The target is the endoribonuclease VapD: MHAIAFDMDTDTLKKTYGAESYNNAYADIRKVLAKHGFEWQQGSVYFGEPKTVDSVKCVLAAMDLARTYPWFSLAVRDIRMLRIEERSDLMAAVKDAVR

The starting binder is a nanobody, numbered sequentially along its chain rather than by an antibody scheme: EVQLVESGGGVVQPGGSLRLSCAASGFTFRLAVLYWYRQAAGIERELIASIPNGGAPAYVDSVKGRFTISRDNSENTMYLQMNSLRAEDTGLYYCAKPTVSYDGDTVTISRRKPVWGQGTLVTVSS

Predicted structure:
Amino acid sequence: MHAIAFDMDTDTLKKTYGAESYNNAYADIRKVLAKHGFEWQQGSVYFGEPKTVDSVKCVLAAMDLARTYPWFSLAVRDIRMLRIEERSDLMAAVKDAVR
Amino acid sequence: EVQLVESGGGVVQPGGSLRLSCAASGFTFRLAVLYWYRQAAGIERELIASIPNGGAPAYVDSVKGRFTISRDNSENTMYLQMNSLRAEDTGLYYCAKPTVSYDGDTVTISRRKPVWGQGTLVTVSS
């Protein structure tokens, strides 16, 4: 499975997107990533659909962000593609610890 | 080895123009996102413009409409056309490339610690 994670420079977003509206940039990013088969998980982390999203689709999604939104290449501080072999939900362990 | 060499800086009067060049080597130029930064005396480097592979350039508001970033992939050179220059545009101008790193299962493109050129000085004074 593949994931995309990114970190945005909020000062640069304010200077390019808008000082009062810059949080809307994350909703814009979500729309483009959803088009490419990525689903929001937490923060700026998106998981690609396991059957259809490979490493090439991760690159195409990142390129589409930069092409669709001129502010993205300026404001993004870093962007990562992660290949995930295993994932585990630790909430069961956390809930068990409070018994 | 990645190298970035800026040129074209100089002294101009307010309202004047300069064209900066950034000659690049040691990487696949046409695929890279490239940046211009500037640094006035006593402050940190300021990101001012970007030019992605195949996308539209972007600018911070302070230079938008006055500065134009461009690239020539056949010459491995990026440019910054600066028009309507003001005293506050005085400073060292740097081109920059993001770092690309690979850690088995992770590919990262980052401008936190970019590769820098040496800078070219722009002085706007009457």
């Amino acid at each position: 499975m593949h994931a995309i994670a990114f970190d945005m420079d909020t000062d640069t977003l304010k200077k390019t997107y808008g000082a009062e509206s810059y949080n809307n940039a994350y909703a814009d990013i979500r729309k483009v990533l959803a088009k490419h088969g990525f689903e929001w998980q937490q923060g700026s982390v998106y998981f690609g659909e396991p059957k259809t999203v490979d490493s090439v689709k991760c690159v195409l999604a990142a390129m589409d962000l930069a092409r669709t939104y001129p502010w993205f290449s300026l404001a993004v501080r870093d962007i990562r593609m992660l290949r995930i072999e295993e994932r585990s939900d630790l909430m069961a362990a956390v809930k068990d610890a409070v018994r | 080895e990645v190298q970035l060499v800026e040129s074209g800086g100089g002294v101009v009067q307010p309202g004047g123009s300069l064209r900066l060049s950034c000659a690049a080597s040691g990487f696949t130029f046409r695929l890279a996102v490239l940046y211009w930064y500037r640094q006035a005396a006593g402050i940190e480097r300021e990101l001012i413009a970007s030019i992605p592979n195949g996308g539209a350039p972007a600018y911070v508001d302070s230079v938008k409409g006055r500065f134009t970033i461009s690239r020539d992939n056949s010459e491995n050179t990026m440019y910054l056309q600066m028009n309507s220059l003001r005293a506050e545009d005085t400073g060292l101008y740097y081109c920059a490339k993001p770092t690309v790193s690979y850690d088995g299962d992770t590919v990262t493109i980052s401008r936190r610690k970019p590769v820098w050129g040496q800078g070219t000085l722009v002085t706007v004074s009457s």

The site on VapD has two parts. One is a strand from Arg77 to Arg83, rich in charged side chains, with which the nanobody's third complementarity-determining region (CDR3) pairs through backbone hydrogen bonds. The other is a helical patch around target Pro70, Ser73 and Leu74, met by CDR1, CDR2 and the framework. All structures and effects described here are model predictions, plausible but untested by experiment.

Each candidate mutates the working design, meaning the best binder so far, and is compared with it. Mutations are carried forward only when the candidate improves on that design.

## Candidate 1: positions 55 and 106

The first mutations are glycine 55 to tyrosine and threonine 106 to isoleucine. Gly55, in CDR2, grazes target Arg67, while Thr106, in CDR3, rests on target Arg80.

The pair is predicted to be neutral and is not kept. Tyr55 lies against target Met63 and Arg67, Ile106 reaches target Leu82 as well as Arg80, and binder Val60 meets target Lys15. More contact does not necessarily make a better design.

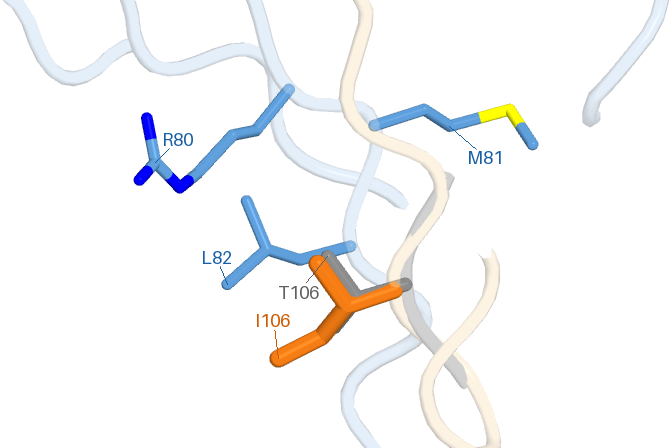
Threonine 106 to isoleucine beside target Arg80, Met81 and Leu82, with the old side chain gray, the new one orange and target residues blue. These views use one predicted model apiece and draw its polar contacts as dashes; a bond that most other predictions lack is treated as absent in the text.

## Candidate 2: position 35

This candidate changes tyrosine 35 to serine in CDR1. The tyrosine forms a hydrogen bond to the backbone of target Ser73.

Predicted binding is weaker, and the new residue cannot be placed reliably. Serine also has a hydroxyl, but its side chain is probably too short to span the same gap.

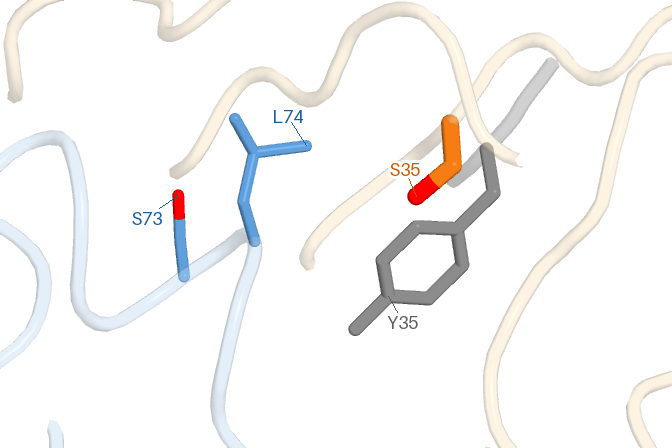
Tyrosine 35 to serine, with target Ser73 and Leu74.

## Candidate 3: positions 58 and 106

Alanine 58 to tyrosine is combined with threonine 106 to methionine. Ala58, in CDR2, sits against target Pro70 and Leu74, and Thr106 against target Arg80.

Together they are predicted to destabilize the complex severely. No trustworthy arrangement emerges. An aromatic ring may crowd the helical patch where a methyl group fits, though the methionine could also contribute.

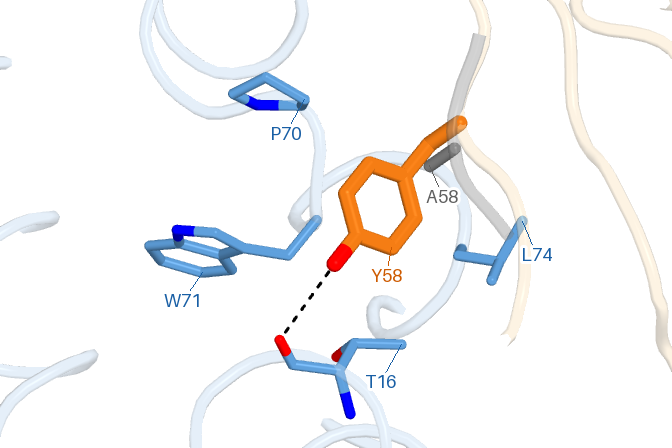
Alanine 58 to tyrosine among target Thr16, Pro70, Trp71 and Leu74.

## Candidate 4: positions 33 and 111

Here the mutations are valine 33 to alanine and arginine 111 to serine. Val33, in CDR1, only brushes target Ser73. Arg111, in CDR3, makes a salt bridge with target Asp9, hydrogen bonds to the backbones of target Leu74 and Val76, and both pairs with and leans on target Arg77.

Predicted binding is much weaker, and the new contacts are uncertain. Serine may offer too little in place of the arginine's interactions, but its effect cannot be separated from that of shrinking Val33.

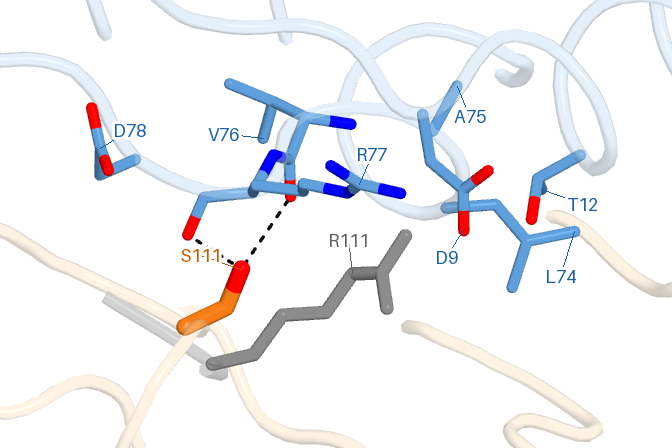
Arginine 111 to serine near target Asp9, Thr12 and Leu74 through Asp78.

## Candidate 5: positions 52 and 59

Two mutations fall in CDR2, proline 52 to aspartate and tyrosine 59 to aspartate. Pro52 lightly touches target Ser73, and Tyr59 skims target Thr16 and Leu74.

The combination is predicted to be deleterious. There is no dependable structure to explain why. Possible costs include partly burying new negative charges and losing the tyrosine's support of the nanobody fold.

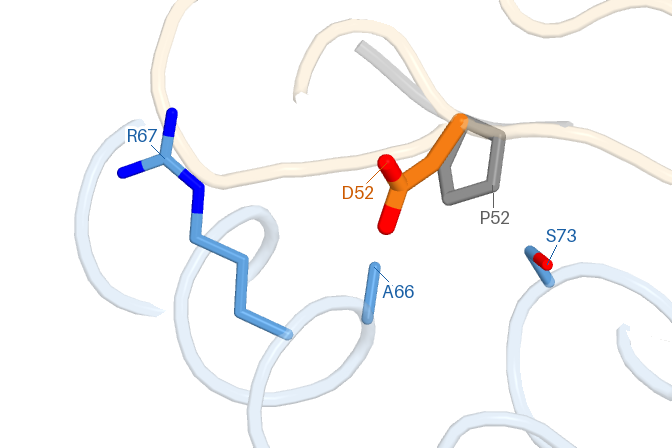
Proline 52 to aspartate, overlaid on the working design's pose, with target Ala66, Arg67 and Ser73.

## Candidate 6: positions 105 and 112

In CDR3, aspartate 105 to glycine accompanies arginine 112 to lysine. Asp105 pairs its backbone with target Arg83 and rests against that residue, close to the like charge of target Glu85. Arg112 forms salt bridges with target Asp7 and Asp78 and lies along target Arg77 despite their shared charge.

This pair is predicted to be strongly deleterious, and its geometry is unresolved. Lysine keeps the charge but may bridge two carboxylates less well than arginine's broad guanidinium group. Glycine may also loosen the paired strand.

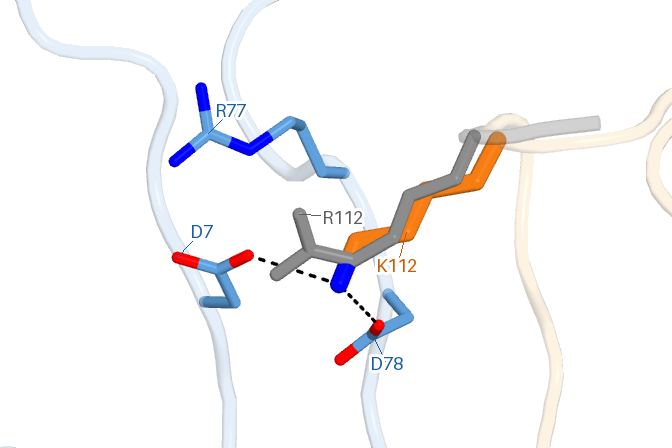
Arginine 112 to lysine, with target Asp7, Arg77 and Asp78.

## Candidate 7: positions 105 and 107

Aspartate 105 to asparagine comes with valine 107 to methionine. Asp105 pairs with target Arg83 near target Glu85, while Val107 meets target Met81 through both backbone hydrogen bonding and packing.

Predicted binding is stronger, and this becomes the working design. Both backbone pairings persist, and Met107 lies against target Met81, although Asn105 no longer rests on target Arg83. Removing the charge may ease repulsion from Glu85, and flexible methionine may fit its nonpolar neighbour better. Either could account for the gain.

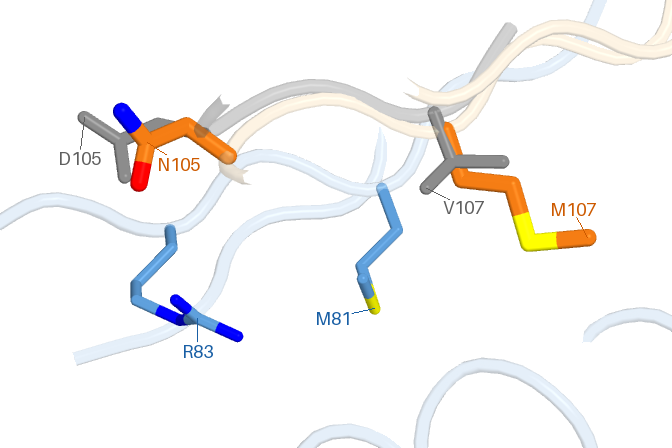
Aspartate 105 to asparagine and valine 107 to methionine, opposite target Met81 and Arg83.

## Candidate 8: position 108

The single mutation is threonine 108 to glutamine. Thr108 lies midway along the paired CDR3 strand, against target Arg80.

The change is predicted to destabilize the complex greatly, leaving no reliable view of the glutamine. Threonine branches at its beta carbon, which favors extended backbones, so it may help hold this strand in shape.

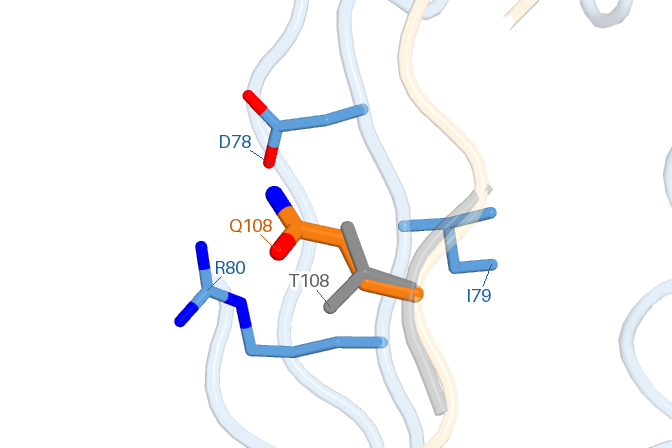
Threonine 108 to glutamine beside target Asp78, Ile79 and Arg80.

## Candidate 9: position 110

Further along CDR3 comes serine 110 to aspartate. In the working design, Ser110 hydrogen bonds to the backbone of target Arg77 and touches target Asp78.

Predicted binding is far weaker. The model cannot settle on a placement, but a carboxylate here would probably repel Asp78, and it cannot donate a hydrogen bond as serine does.

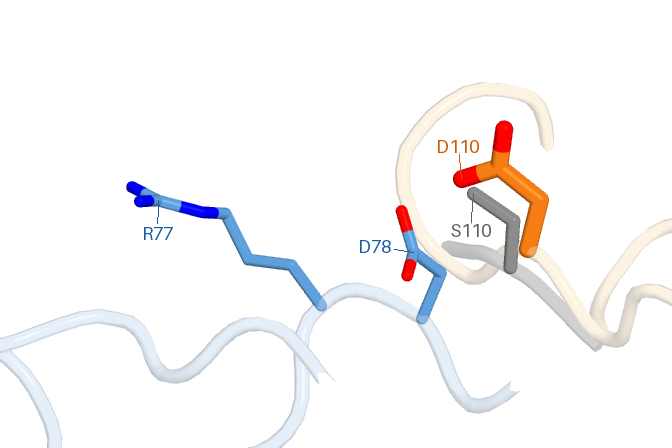
Serine 110 to aspartate, with target Arg77 and Asp78.

## Candidate 10: positions 52 and 104

Proline 52 to valine is paired with glycine 104 to arginine. Pro52 has only glancing contact with target Ala66 and Ser73, as does Gly104, in CDR3, with target Arg83.

The mutations are predicted to be highly deleterious, and no contacts can be assigned with confidence. The new arginine could repel Arg83 or strain a turn suited to glycine, though valine may share the blame.

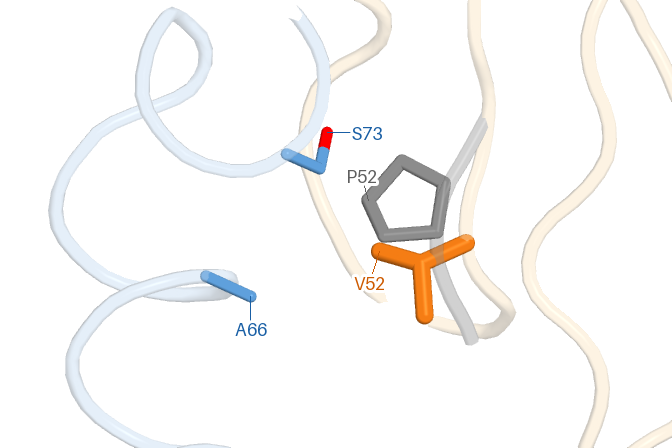
Proline 52 to valine, superimposed on the working design's pose, near target Ala66 and Ser73.

## Candidate 11: position 110

This time the mutation is serine 110 to lysine, replacing the hydroxyl that bonds to the backbone of target Arg77 beside target Asp78.

Predicted binding is much weaker, with the bound arrangement left in doubt. Lysine might seem a match for Asp78, but target Arg77 and Arg80 are also nearby. Since both charges fare badly, this position probably suits a small, neutral hydrogen-bond donor.

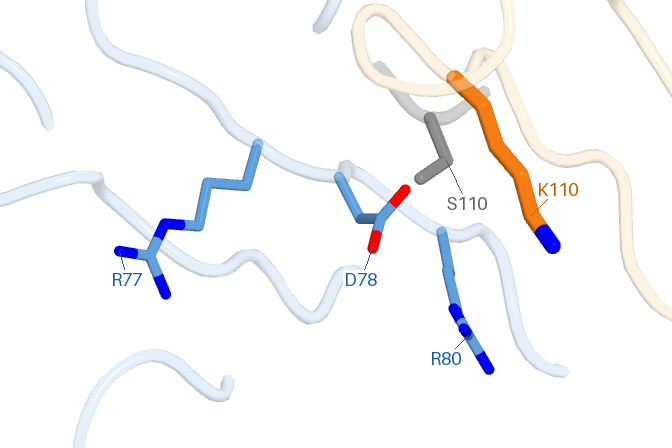
Serine 110 to lysine among target Arg77, Asp78 and Arg80.

## Candidate 12: position 58

Alanine 58 to glycine removes the CDR2 methyl group that rests on target Pro70 and Leu74.

The mutation is predicted to be beneficial and joins the working design. Gly58 only grazes those two residues, and binder Ala56 loses its packing against Pro70. Reduced contact does not itself explain the gain. Perhaps glycine relieves crowding or lets the backbone settle more comfortably.

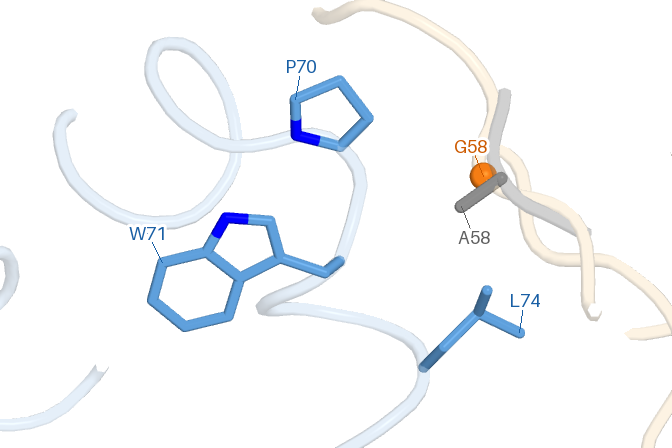
Alanine 58 to glycine, facing target Pro70, Trp71 and Leu74.

## Candidate 13: position 52

Next is proline 52 to leucine. The proline just reaches target Ala66 and Ser73.

Predicted binding is essentially unchanged, so proline stays. Leu52 settles against target Ala66 and Arg67, and binder Asp61 gains packing with target Lys15, but the backbone of binder Asn53 loses a hydrogen bond to Arg67. These gains and losses may cancel.

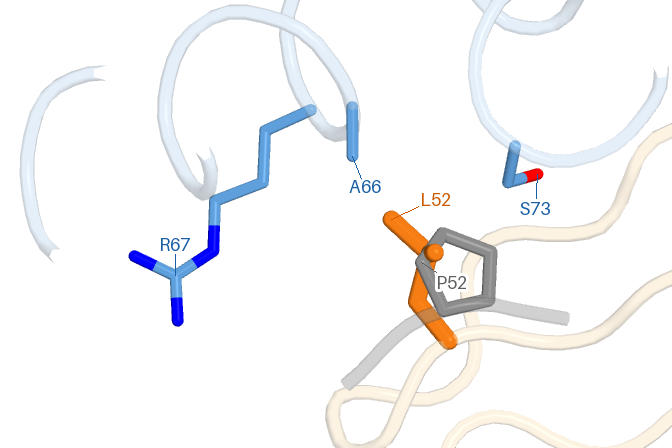
Proline 52 to leucine, with target Ala66, Arg67 and Ser73.

## Candidate 14: position 58

Glycine 58 to methionine puts a long, flexible side chain where the binder lightly touches target Pro70 and Leu74.

This is predicted to destabilize the complex markedly. Met58 contacts target Thr16, Pro70, Trp71 and Leu74, and binder Ala56 returns to Pro70, yet binder Asp61 loses its backbone hydrogen bond with target Lys15. Bulk here may wedge the nanobody out of position, which would fit the results with glycine, alanine and the tyrosine-containing candidate.

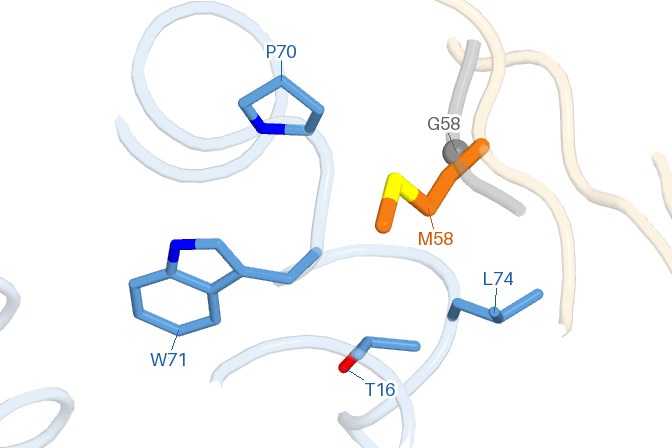
Glycine 58 to methionine among target Thr16, Pro70, Trp71 and Leu74.

## Candidate 15: position 112

The mutation is arginine 112 to tyrosine. The arginine forms salt bridges with target Asp7 and Asp78 and lies against target Arg77 and Asp78.

Predicted binding is weaker. Tyr112 keeps the packing and hydrogen bonds to Asp7, but the salt bridges are gone. Their attraction apparently outweighs the cost of holding a positive charge near Arg77.

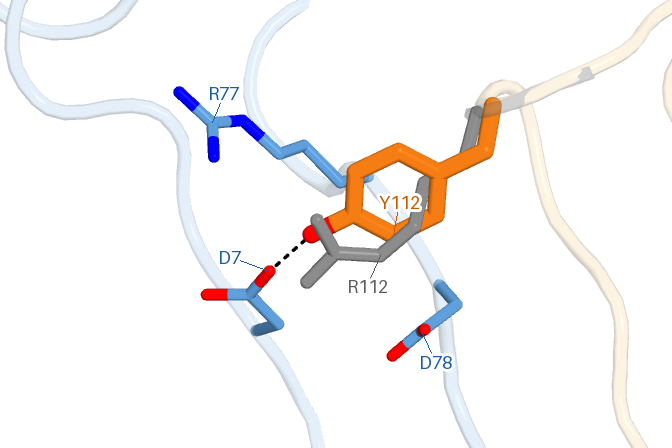
Arginine 112 to tyrosine beside target Asp7, Arg77 and Asp78.

## Candidate 16: positions 50 and 104

Serine 50 to glycine comes with glycine 104 to methionine. Ser50, in CDR2, hydrogen bonds to target Ser73 and nestles against it and target Leu74. The backbone of Gly104 now hydrogen bonds to target Arg83.

The pair is predicted to be severely deleterious and yields no credible pose. Lost packing at position 50 may matter. Both candidates that replace Gly104 fare badly, suggesting a need for its flexibility, but neither tests that alone.

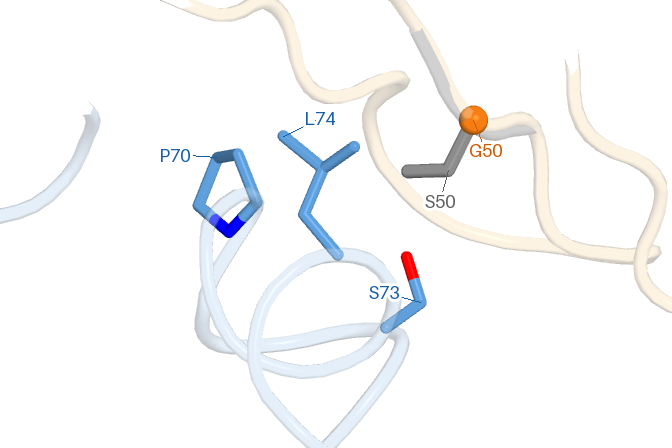
Serine 50 to glycine, overlaid on the working design's pose, with target Pro70, Ser73 and Leu74.

## Candidate 17: positions 52 and 111

Proline 52 to alanine is combined with arginine 111 to threonine. Pro52 skims target Ala66 and Ser73. Arg111 has its salt bridge to target Asp9, its bonds to the target backbone at Leu74, Val76 and Arg77, and its packing against Arg77.

The combination is predicted to stabilize the complex, and both mutations enter the working design. Ala52 rests on target Ala66 and Arg67. Thr111 keeps the backbone pairing with Arg77, and its hydroxyl bonds to the backbones of Val76 and Arg77. The Asp9 salt bridge and the Leu74 bond disappear, as do hydrogen bonds from binder Ser50 to target Ser73 and from binder Asp61 to target Lys15.

Threonine may combine a well-placed hydroxyl with a strand preference that serine, tried in candidate 4, lacks. The gain could also come from Ala52.

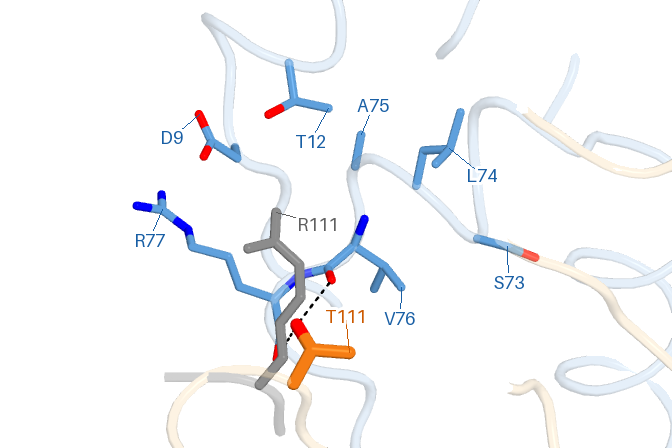
Arginine 111 to threonine near target Asp9, Thr12 and Ser73 through Arg77.

## Candidate 18: positions 107 and 111

The mutations are methionine 107 to phenylalanine and threonine 111 to arginine. Met107 pairs with and lies against target Met81, while Thr111 bonds to the target backbone at Val76 and Arg77.

Predicted binding is far weaker. Phe107 keeps both kinds of contact with Met81, Arg111 recovers its salt bridge to target Asp9, and binder Val60 and Asp61 engage target Lys15. However, packing is lost between binder Ala52 and target Ala66, and between binder Ile109 and target Ile79. Either larger side chain may disturb the fit nearby, and the restored salt bridge does not appear to compensate.

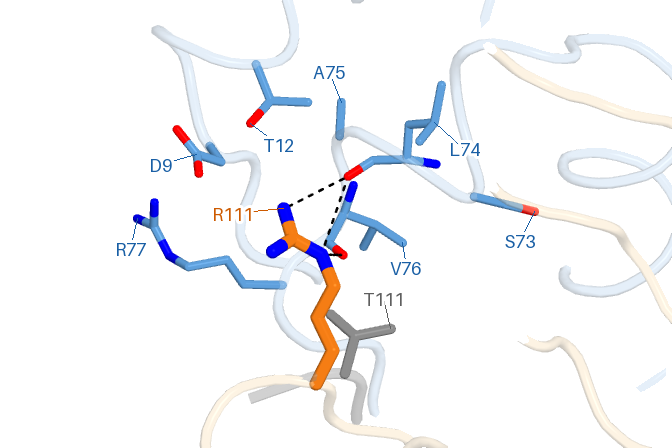
Threonine 111 to arginine, with target Asp9, Thr12 and Ser73 through Arg77.

## Candidate 19: positions 109 and 112

Isoleucine 109 to threonine accompanies arginine 112 to phenylalanine. Ile109 pairs its backbone with target Ile79 and packs against it. Arg112 bridges target Asp7 and Asp78.

These changes are predicted to be strongly deleterious, and the resulting contacts are unclear. Phenylalanine cannot form salt bridges and threonine offers less nonpolar surface, so both may contribute.

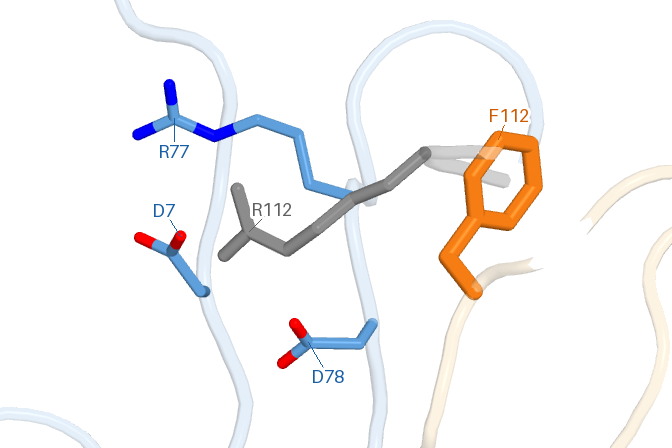
Arginine 112 to phenylalanine, superimposed on the working design's pose, beside target Asp7, Arg77 and Asp78.

## The resulting design

The best design overall is candidate 17: EVQLVESGGGVVQPGGSLRLSCAASGFTFRLAVLYWYRQAAGIERELIASIANGGAPGYVDSVKGRFTISRDNSENTMYLQMNSLRAEDTGLYYCAKPTVSYDGNTMTISTRKPVWGQGTLVTVSS

It carries proline 52 to alanine, alanine 58 to glycine, aspartate 105 to asparagine, valine 107 to methionine and arginine 111 to threonine. Its predicted binding is much stronger than that of the starting nanobody, and its interface is modelled with moderate confidence.

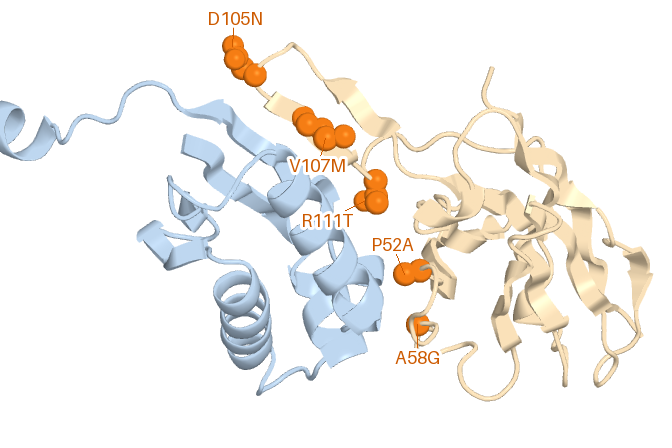
The final complex, with VapD pale blue, the nanobody pale orange and side chains that differ from the start as orange spheres.

## What VapD wants from a binder

The predictions favor a CDR3 strand whose positions 105, 107, 109 and 111 pair with the backbones of target Arg83, Met81, Ile79 and Arg77. The preferred set is neutral Asn105, flexible nonpolar Met107, hydrophobic Ile109 and compact, hydroxyl-bearing Thr111, although the evidence for each comes from paired mutations. Single mutations give firmer support to beta-branched Thr108, small neutral Ser110, and Arg112 facing target Asp7 and Asp78.

At the helical patch, they favor binder Tyr35 reaching the backbone of target Ser73, with binder Leu47 and Ser50 against target Leu74, and glycine at binder position 58. Binder position 52 accommodates nonpolar alanine or leucine beside target Ala66 and Arg67.

In the binder, the predictions argue against bulk at 58, either charge at 110, shortening Tyr35 to serine and giving up the salt bridges at 112. More tentatively, they disfavor replacing Gly104 or placing phenylalanine at 107 together with arginine at 111. On this surface, a close fit along the strand is expected to matter more than added contacts.